The target is a chalcone isomerase domain-containing protein from Vibrio.

Target sequence: MLTCGISYISMLKAAVPVELVASRWHDWPIVGQATLSWILFDIYTAQLRTPTGQYQESQDISPHPMALEITYLRAISRQELIEATQNQWRKLGIASTISQAGLANLQQIFPNILSGDRLVYVSDGKDGEFFFYRQQEDERSIGKISDEAFNDAFLSIWLSPQTEYLMLRNQLIGVNRQ

Starting minibinder: MSELVKEYLRLRKELEDLAFTVPFLSQPTEEEKQTPEWKEVFRKADELMEQMKIVAEKYKKENQ

This is the structural model for those sequences.
């Protein structure tokens, strides 16, 4: 702790509370977790973390910071990830201008997936960042998003009350656990 | 590779091919699950899973 953050102090005029400087999404409590299955295949497990360990349901999809961690159980190509995202955004009624820009960003960000890979989207409520772990390799930042419309649209795939993934949503946000 | 292992892999391939007859990662609503199209997908999937179970049980008995 005391040995880290060389650039934090020099880059910030306003003091960042110590707990926020030391706090990372890895340390956030788990709100819930679930497995996505497709035609009886388990495709991935998902975990939602927030700084409090709770997800506040509201009109706002991302009313607070959160991390959505996907651990894949199967290989998935970049193209398949893009197509799945596009399909979900279409079903959610995401405006075409938002989805077209979002898909263009994701084509630059998404990797081809191997079994055991993890993809993590960390949001501060407006902006976000993708982290990728090839199996047991170290974390890599693979893209930042400074676009609240994207942030909301992307998280809506799992967290919207209108999501196709309602059972997964309920497990992720901690409703009807067990 | 044993014949039971080959049969299991063939059945698994059929299940994967069946899955790709619908959009990747799509999740039917409860209403959609009642349509003839989705009922047939899940009926075939259940049948393939049962056949895979039988083959796996035979393999386990032969390799005790």
């Amino acid at each position: 702790m005391l040995t880290c953050g060389i650039s934090y102090i020099s880059m910030l005029k306003a003091a960042v509370p110590v707990e926020l400087v030391a706090s990372r999404w890895h340390d956030w409590p788990i709100v819930g977790q679930a497995t996505l299955s497709w035609i009886l295949f388990d495709i991935y497990t998902a975990q939602l973390r927030t700084p409090t360990g709770q997800y506040q349901e509201s009109q706002d999809i991302s009313p607070h910071p959160m991390a959505l961690e996907i651990t894949y159980l199967r290989a998935i190509s970049r193209q398949e990830l893009i197509e799945a995202t596009q399909n979900q955004w279409r079903k959610l009624g995401i405006a075409s201008t938002i989805s077209q820009a979002g898909l263009a960003n994701l084509q630059q960000i998404f990797p081809n997936i191997l079994s055991g890979d993890r993809l993590v989207y960390v949001s501060d409520g407006k902006d976000g960042e993708f982290f990728f772990y090839r199996q047991q390799e170290d974390e890599r930042s693979i893209g930042k998003i400074s676009d609240e419309a994207f942030n909301d649209a992307f998280l809506s795939i799992w967290l919207s009350p209108q999501t196709e993934y309602l059972m997964l949503r309920n497990q992720l946000i901690g409703v009807n656990r067990q | 590779m044993s014949e039971l292992v080959k049969e299991y892999l063939r059945l698994r391939k059929e299940l994967e091919d069946l899955a790709f007859t619908v959009p990747f990662l799509s999740q039917p609503t409860e209403e959609e699950k009642q349509t003839p199209e989705w009922k047939e997908v899940f009926r075939k999937a259940d049948e393939l899973m049962e056949q895979m179970k039988i083959v796996a049980e035979k393999y386990k008995k032969e390799n005790q």

All structures and outcomes here are computed predictions, plausible but untested by experiment.

What follows from editing the binder's E to R at position 16, P to A at 23 and F to K at 24?

Result: The candidate scores below the starting design, which remains the reference, and cannot be placed reliably. Binder E16 pairs with target R74, and loop residue F24 lies against target W38, I76, E80 and A84. Reversing the charge and removing the ring may both hurt.

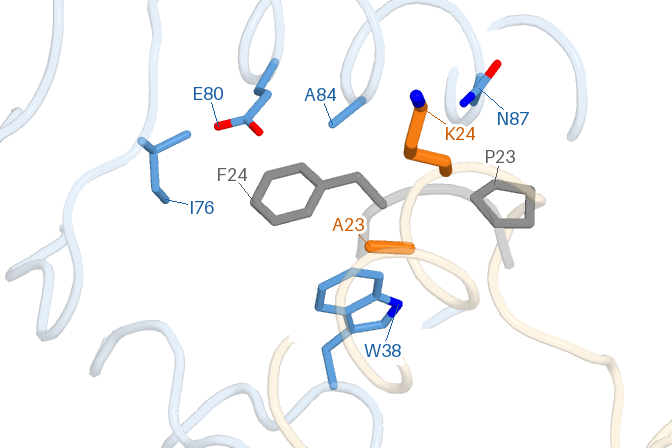
Edits F to K at 24 and P to A at 23, overlaid near target W38, I76 and E80, with old side chains gray, new ones orange and target residues blue. The close-ups each come from a single predicted structure, whose polar contacts are dashed; the text follows the consensus of the predictions, so the two can differ.

What about A to P at position 19, P to I at 23 and D to M at 46?

Result: This is predicted to destabilize the complex, and its geometry is uncertain. Binder A19 nestles against target W38, I39 and F41; proline could distort the first helix there.

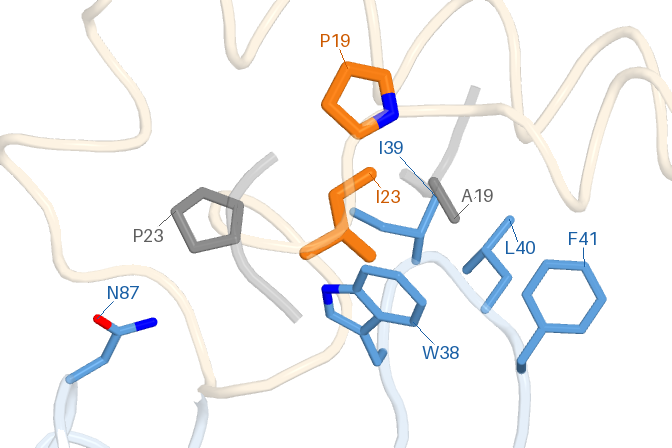
Edits A to P at 19 and P to I at 23, overlaid near target W38, I39 and F41.

How does F to Y at position 24 fare?

Result: It scores below the reference. The edit only adds a hydroxyl to the ring facing target W38 and I76, and no dependable structure emerges to explain the loss.

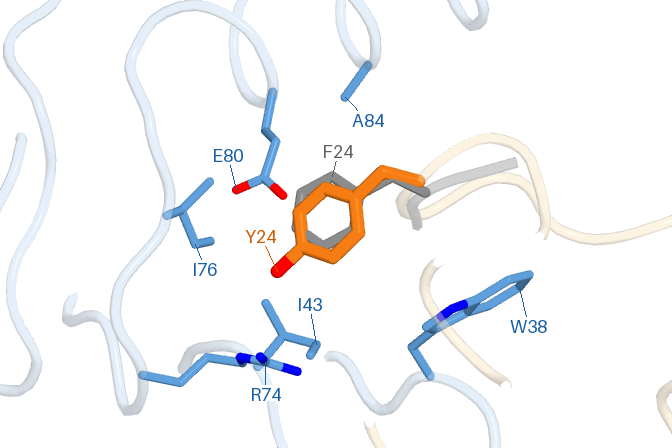
Edit F to Y at 24, near target W38, I76 and E80.

What happens with R to K at position 12, F to L at 20 and L to A at 25?

Result: The candidate falls below the reference, with no clear placement. Binder F20 touches target W38, while L25 reaches target L36, W38, I43 and A84. Smaller side chains probably cover this hydrophobic surface less well.

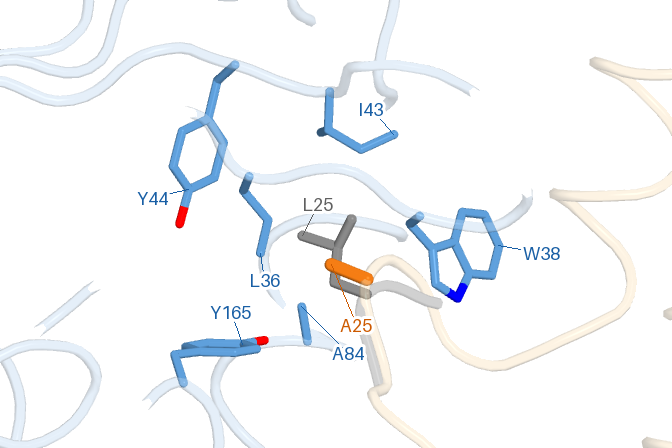
Edit L to A at 25, near target L36, W38 and I43.

And F to Y at position 24, S to N at 26 and Q to P at 27?

Result: These edits are predicted to stabilize the complex, and the candidate becomes the reference. The binder shifts: Y24 hydrogen-bonds to target E80, and N26, replacing a marginal serine, bonds to target N87 and the A84 backbone. P27 gives up glutamine's bond to the target S37 backbone but rests against target L36, W38 and Y165, perhaps stiffening the loop. Since Y24 loses alone, the neighbouring edits appear to matter.

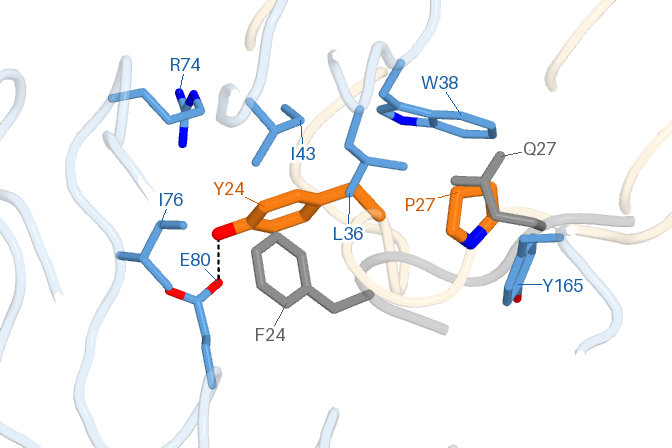
Edits F to Y at 24 and Q to P at 27, near target W38, E80 and Y165.

What comes of F to M at position 20, N to H at 26, P to A at 27 and M to L at 49?

Result: The candidate scores far below the reference and has no trustworthy fit. Possible costs include N26's hydrogen bonds and the F20 ring, which now meets target F41, I43 and R74.

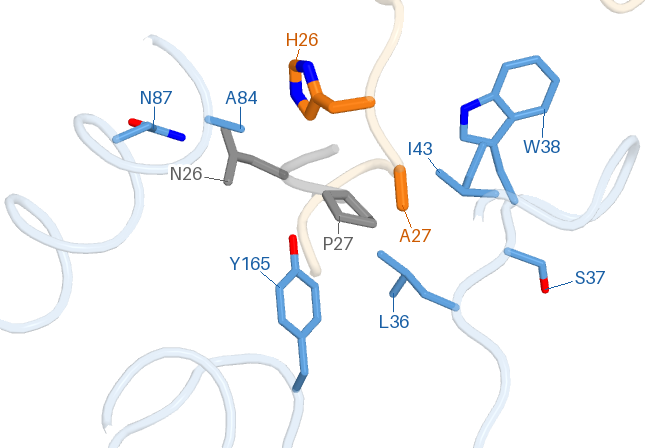
Edits P to A at 27 and N to H at 26, near target W38, N87 and Y165.

How about F to Y at position 20, L to S at 25 and M to K at 52?

Result: Strong destabilization is predicted, leaving the arrangement unresolved. Binder L25 now sits among target I76, E80, L81 and A84, a largely nonpolar patch that a small, polar serine probably fills poorly.

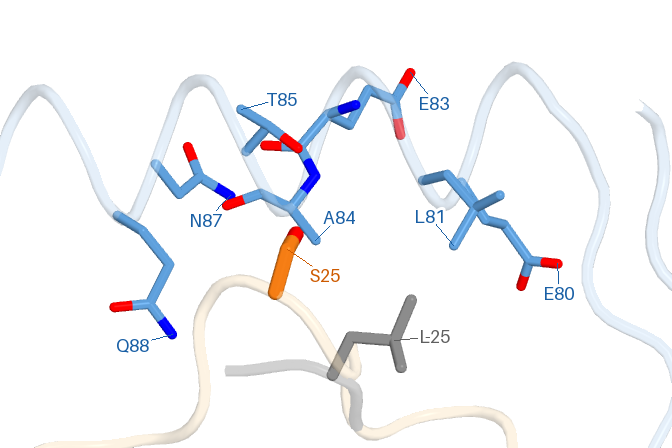
Edit L to S at 25, overlaid near target E80, L81 and A84.

What does P to D at position 23 do?

Result: It scores below the reference. Proline has no lasting target contact, whereas D23 hydrogen-bonds to target N87. However, binder N26 loses its own bond to that residue and its packing against target A84, so the new bond may displace more useful contacts.

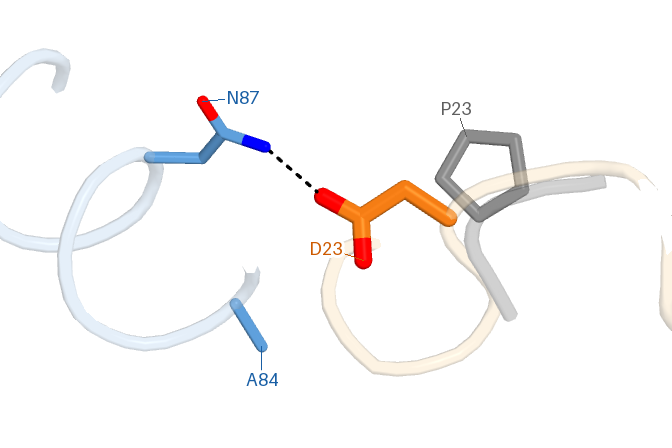
Edit P to D at 23, near target A84 and N87.

What about R to Y at position 12, F to E at 20, Y to R at 24 and E to W at 32?

Result: This lands far below the reference, without a credible binding geometry. Charges replace the rings flanking target I43, and binder E32's salt bridge to target K91 is removed; either could contribute.

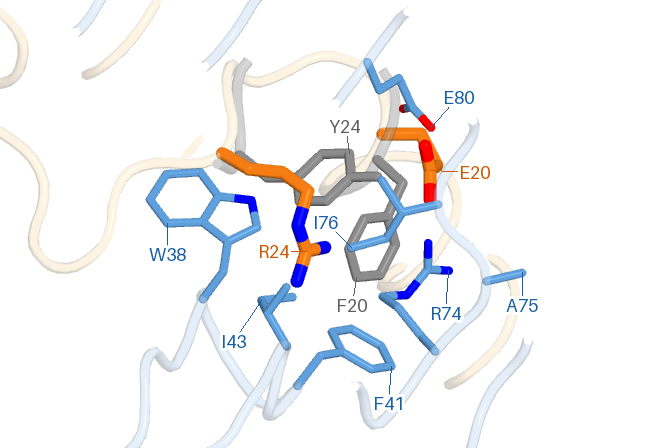
Edits Y to R at 24 and F to E at 20, overlaid near target W38, F41 and I43.

How does A to M at position 45 compare?

Result: It scores far above the reference and is carried forward. In the second helix, alanine sits against target I39, which methionine only grazes. Elsewhere, binder F20 gains contact with target W38 and N26 with target N87, while Y24 and L25 leave target E80. Local contacts do not explain the gain; a resettled interface might.

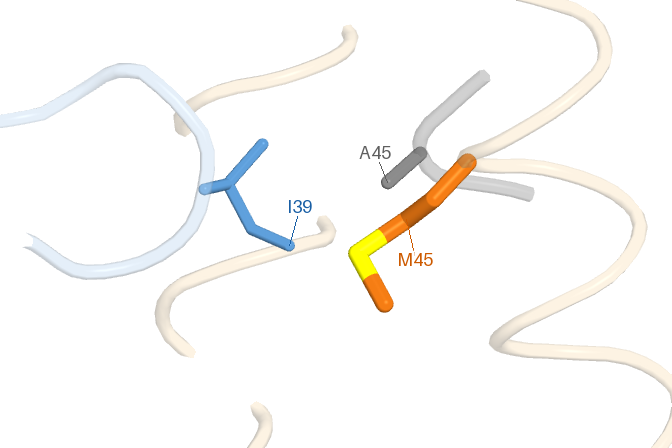
Edit A to M at 45, near target I39.

What follows from L to F at position 15, F to M at 20, N to Y at 26 and F to L at 42?

Result: The set is predicted to destabilize the complex greatly, and the new contacts are uncertain. Binder L15 meets target L40 and F41, where a ring may crowd, while the edits at 20 and 42 take aromatic partners from target W38.

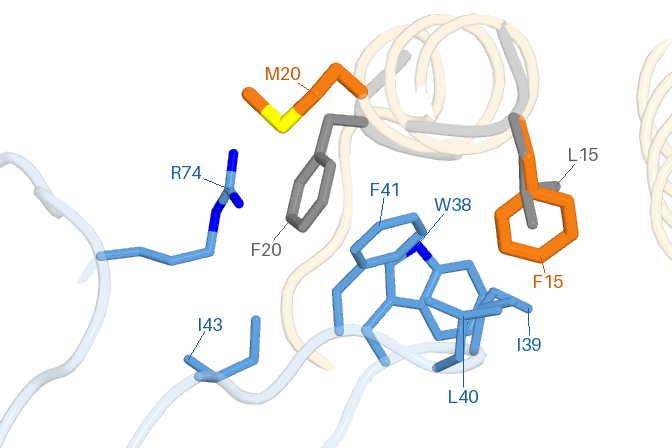
Edits F to M at 20 and L to F at 15, overlaid near target W38, L40 and F41.

And F to Y at position 20, N to Y at 26 and M to L at 49?

Result: The candidate scores far below the reference and finds no convincing placement. Tyrosine may be too bulky where N26 fits against target N87 and bonds to K91, or too polar for F20's surroundings.

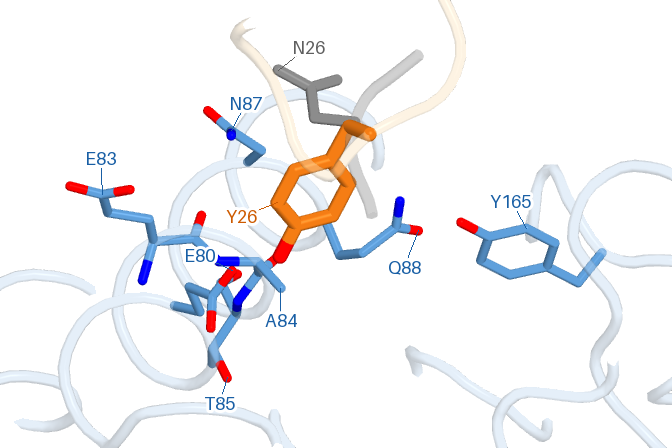
Edit N to Y at 26, overlaid near target A84, N87 and Q88.

What happens with P to D at position 23, V to F at 41, M to I at 45 and I to E at 54?

Result: The candidate scores above the reference and replaces it. Binder F41 reaches target W38, which valine does not, and I45 settles against target I39. D23 only brushes target N87, and E54 makes no persistent contact. Better hydrophobic coverage plausibly explains the gain, though no edit is isolated.

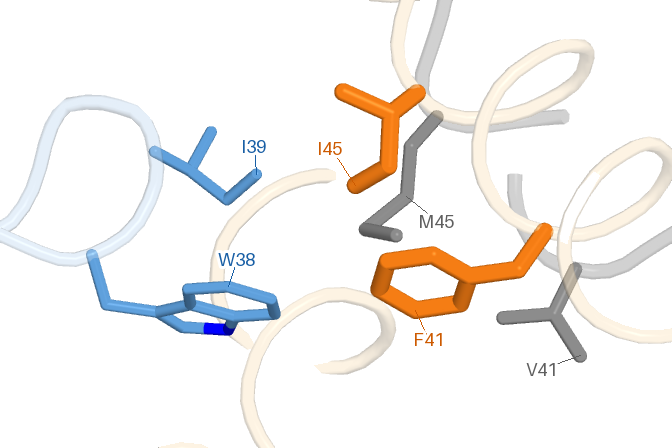
Edits M to I at 45 and V to F at 41, near target W38 and I39.

What does E to Q at position 16 do?

Result: It scores level with the reference and is not kept. Glutamine retains packing against target F41 but loses the salt bridge to target R74, suggesting that this charge pair adds little.

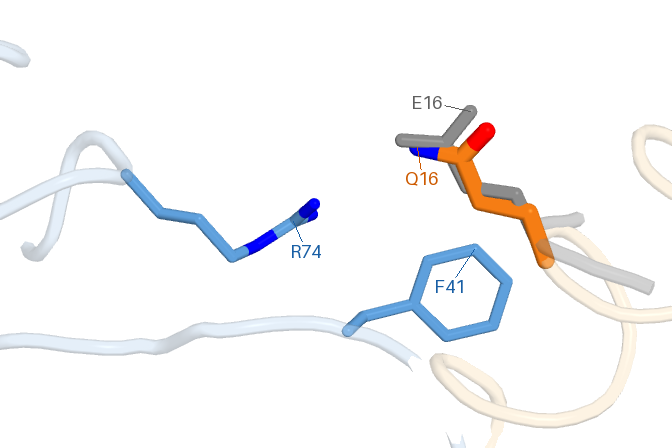
Edit E to Q at 16, near target F41 and R74.

What if E to Q at position 16 joins A to V at 19, F to D at 20 and Y to F at 24?

Result: Marked destabilization is predicted, with no reliable structure. Q16 is tolerated alone, which points to the other edits. Valine may crowd target I39 and F41, and aspartate is a poor substitute for F20's nonpolar face.

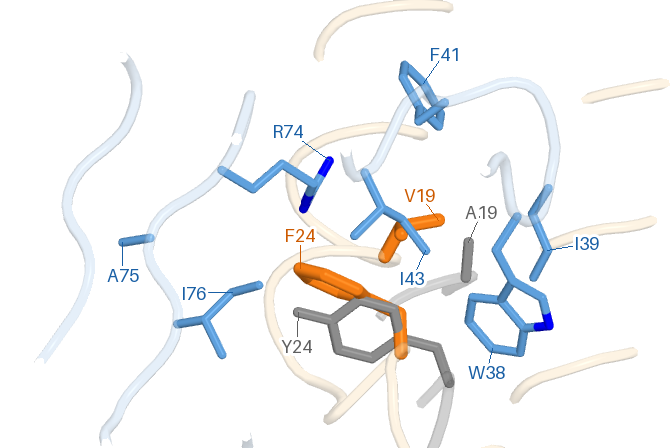
Edits Y to F at 24 and A to V at 19, near target W38, I39 and F41.

How about A to P at position 19, F to L at 20 and M to I at 49?

Result: This scores far below the reference, and its placement is doubtful. Proline may disturb the helix where A19's backbone bonds to target W38, and leucine may not span F20's site.

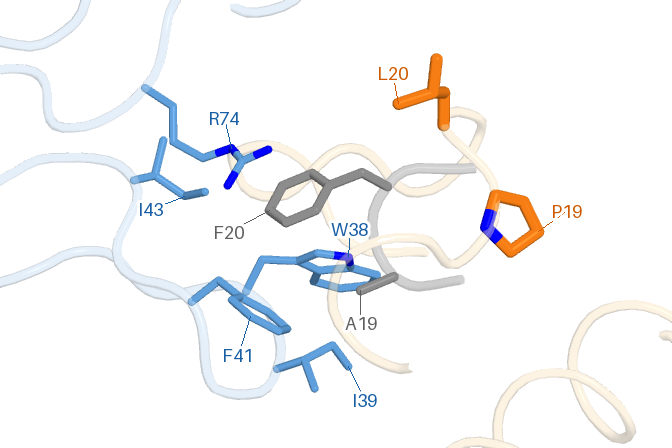
Edits F to L at 20 and A to P at 19, overlaid near target W38, F41 and I43.

What comes of T to D at position 29, I to A at 45, D to N at 46 and M to K at 49?

Result: Predicted stability is essentially unchanged, and the reference stays. Position 45 loses target I39, but binder F41 picks it up, perhaps compensating. K49 still leans on target L40, presumably through its hydrocarbon stem. Positions 29 and 46 remain off the interface.

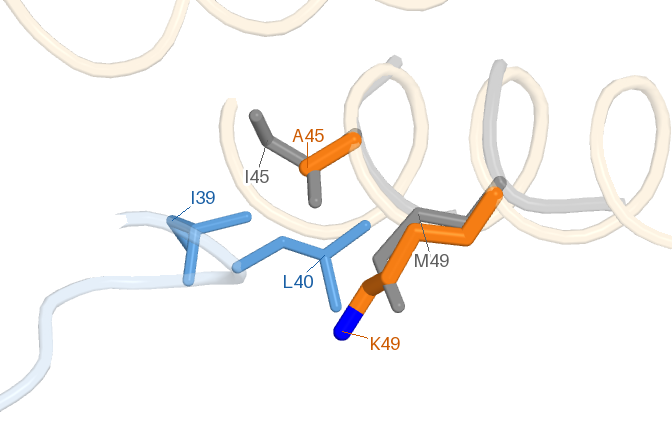
Edits M to K at 49 and I to A at 45, near target I39 and L40.

How does P to Q at position 27 fare?

Result: It roughly matches the reference and is not adopted. Proline touches target E164 and bonds through its backbone to target K91. Glutamine instead meets target W38 and Y165 and bonds to the target S37 backbone, apparently an even trade.

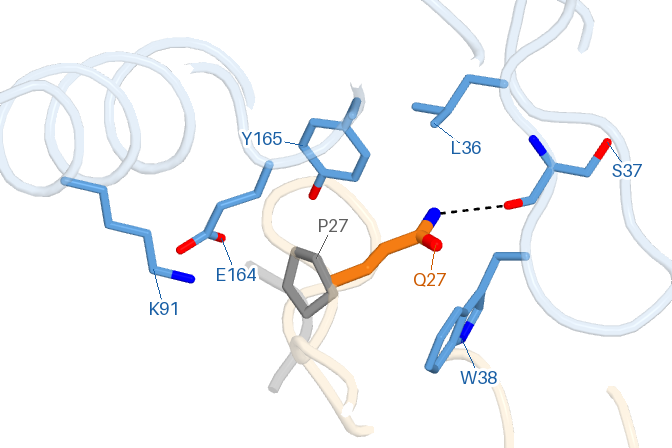
Edit P to Q at 27, near target S37, W38 and Y165.

The best design scores far above the start and carries D23, Y24, N26, P27, F41, I45 and E54.

Final sequence: MSELVKEYLRLRKELEDLAFTVDYLNPPTEEEKQTPEWKEFFRKIDELMEQMKEVAEKYKKENQ

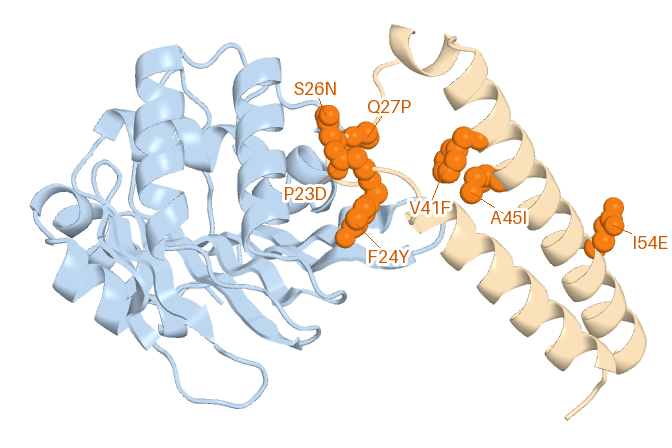
The final complex, with the target pale blue, the binder pale orange and side chains differing from the start as orange spheres.

The predictions favor a binder that surrounds target W38, I39, L40, F41 and I43 with nonpolar side chains: L15, a small A19 and an aromatic F20 on its first helix, with F41 and I45 on its second. In the binder's loop, they favor Y24 beside target W38 and I43, L25 against target I76 and A84, and a compact, polar N26 reaching target N87 and K91. Binder positions 16 and 27 accept glutamine, and 45 and 49 allow some variety in combination.

The predictions disfavor proline at binder position 19, replacing F20, a positive charge at 24, shrinking L25 and rings at 26, although each warning comes from grouped edits. An added hydrogen bond is no assurance of a better score, especially when it displaces another.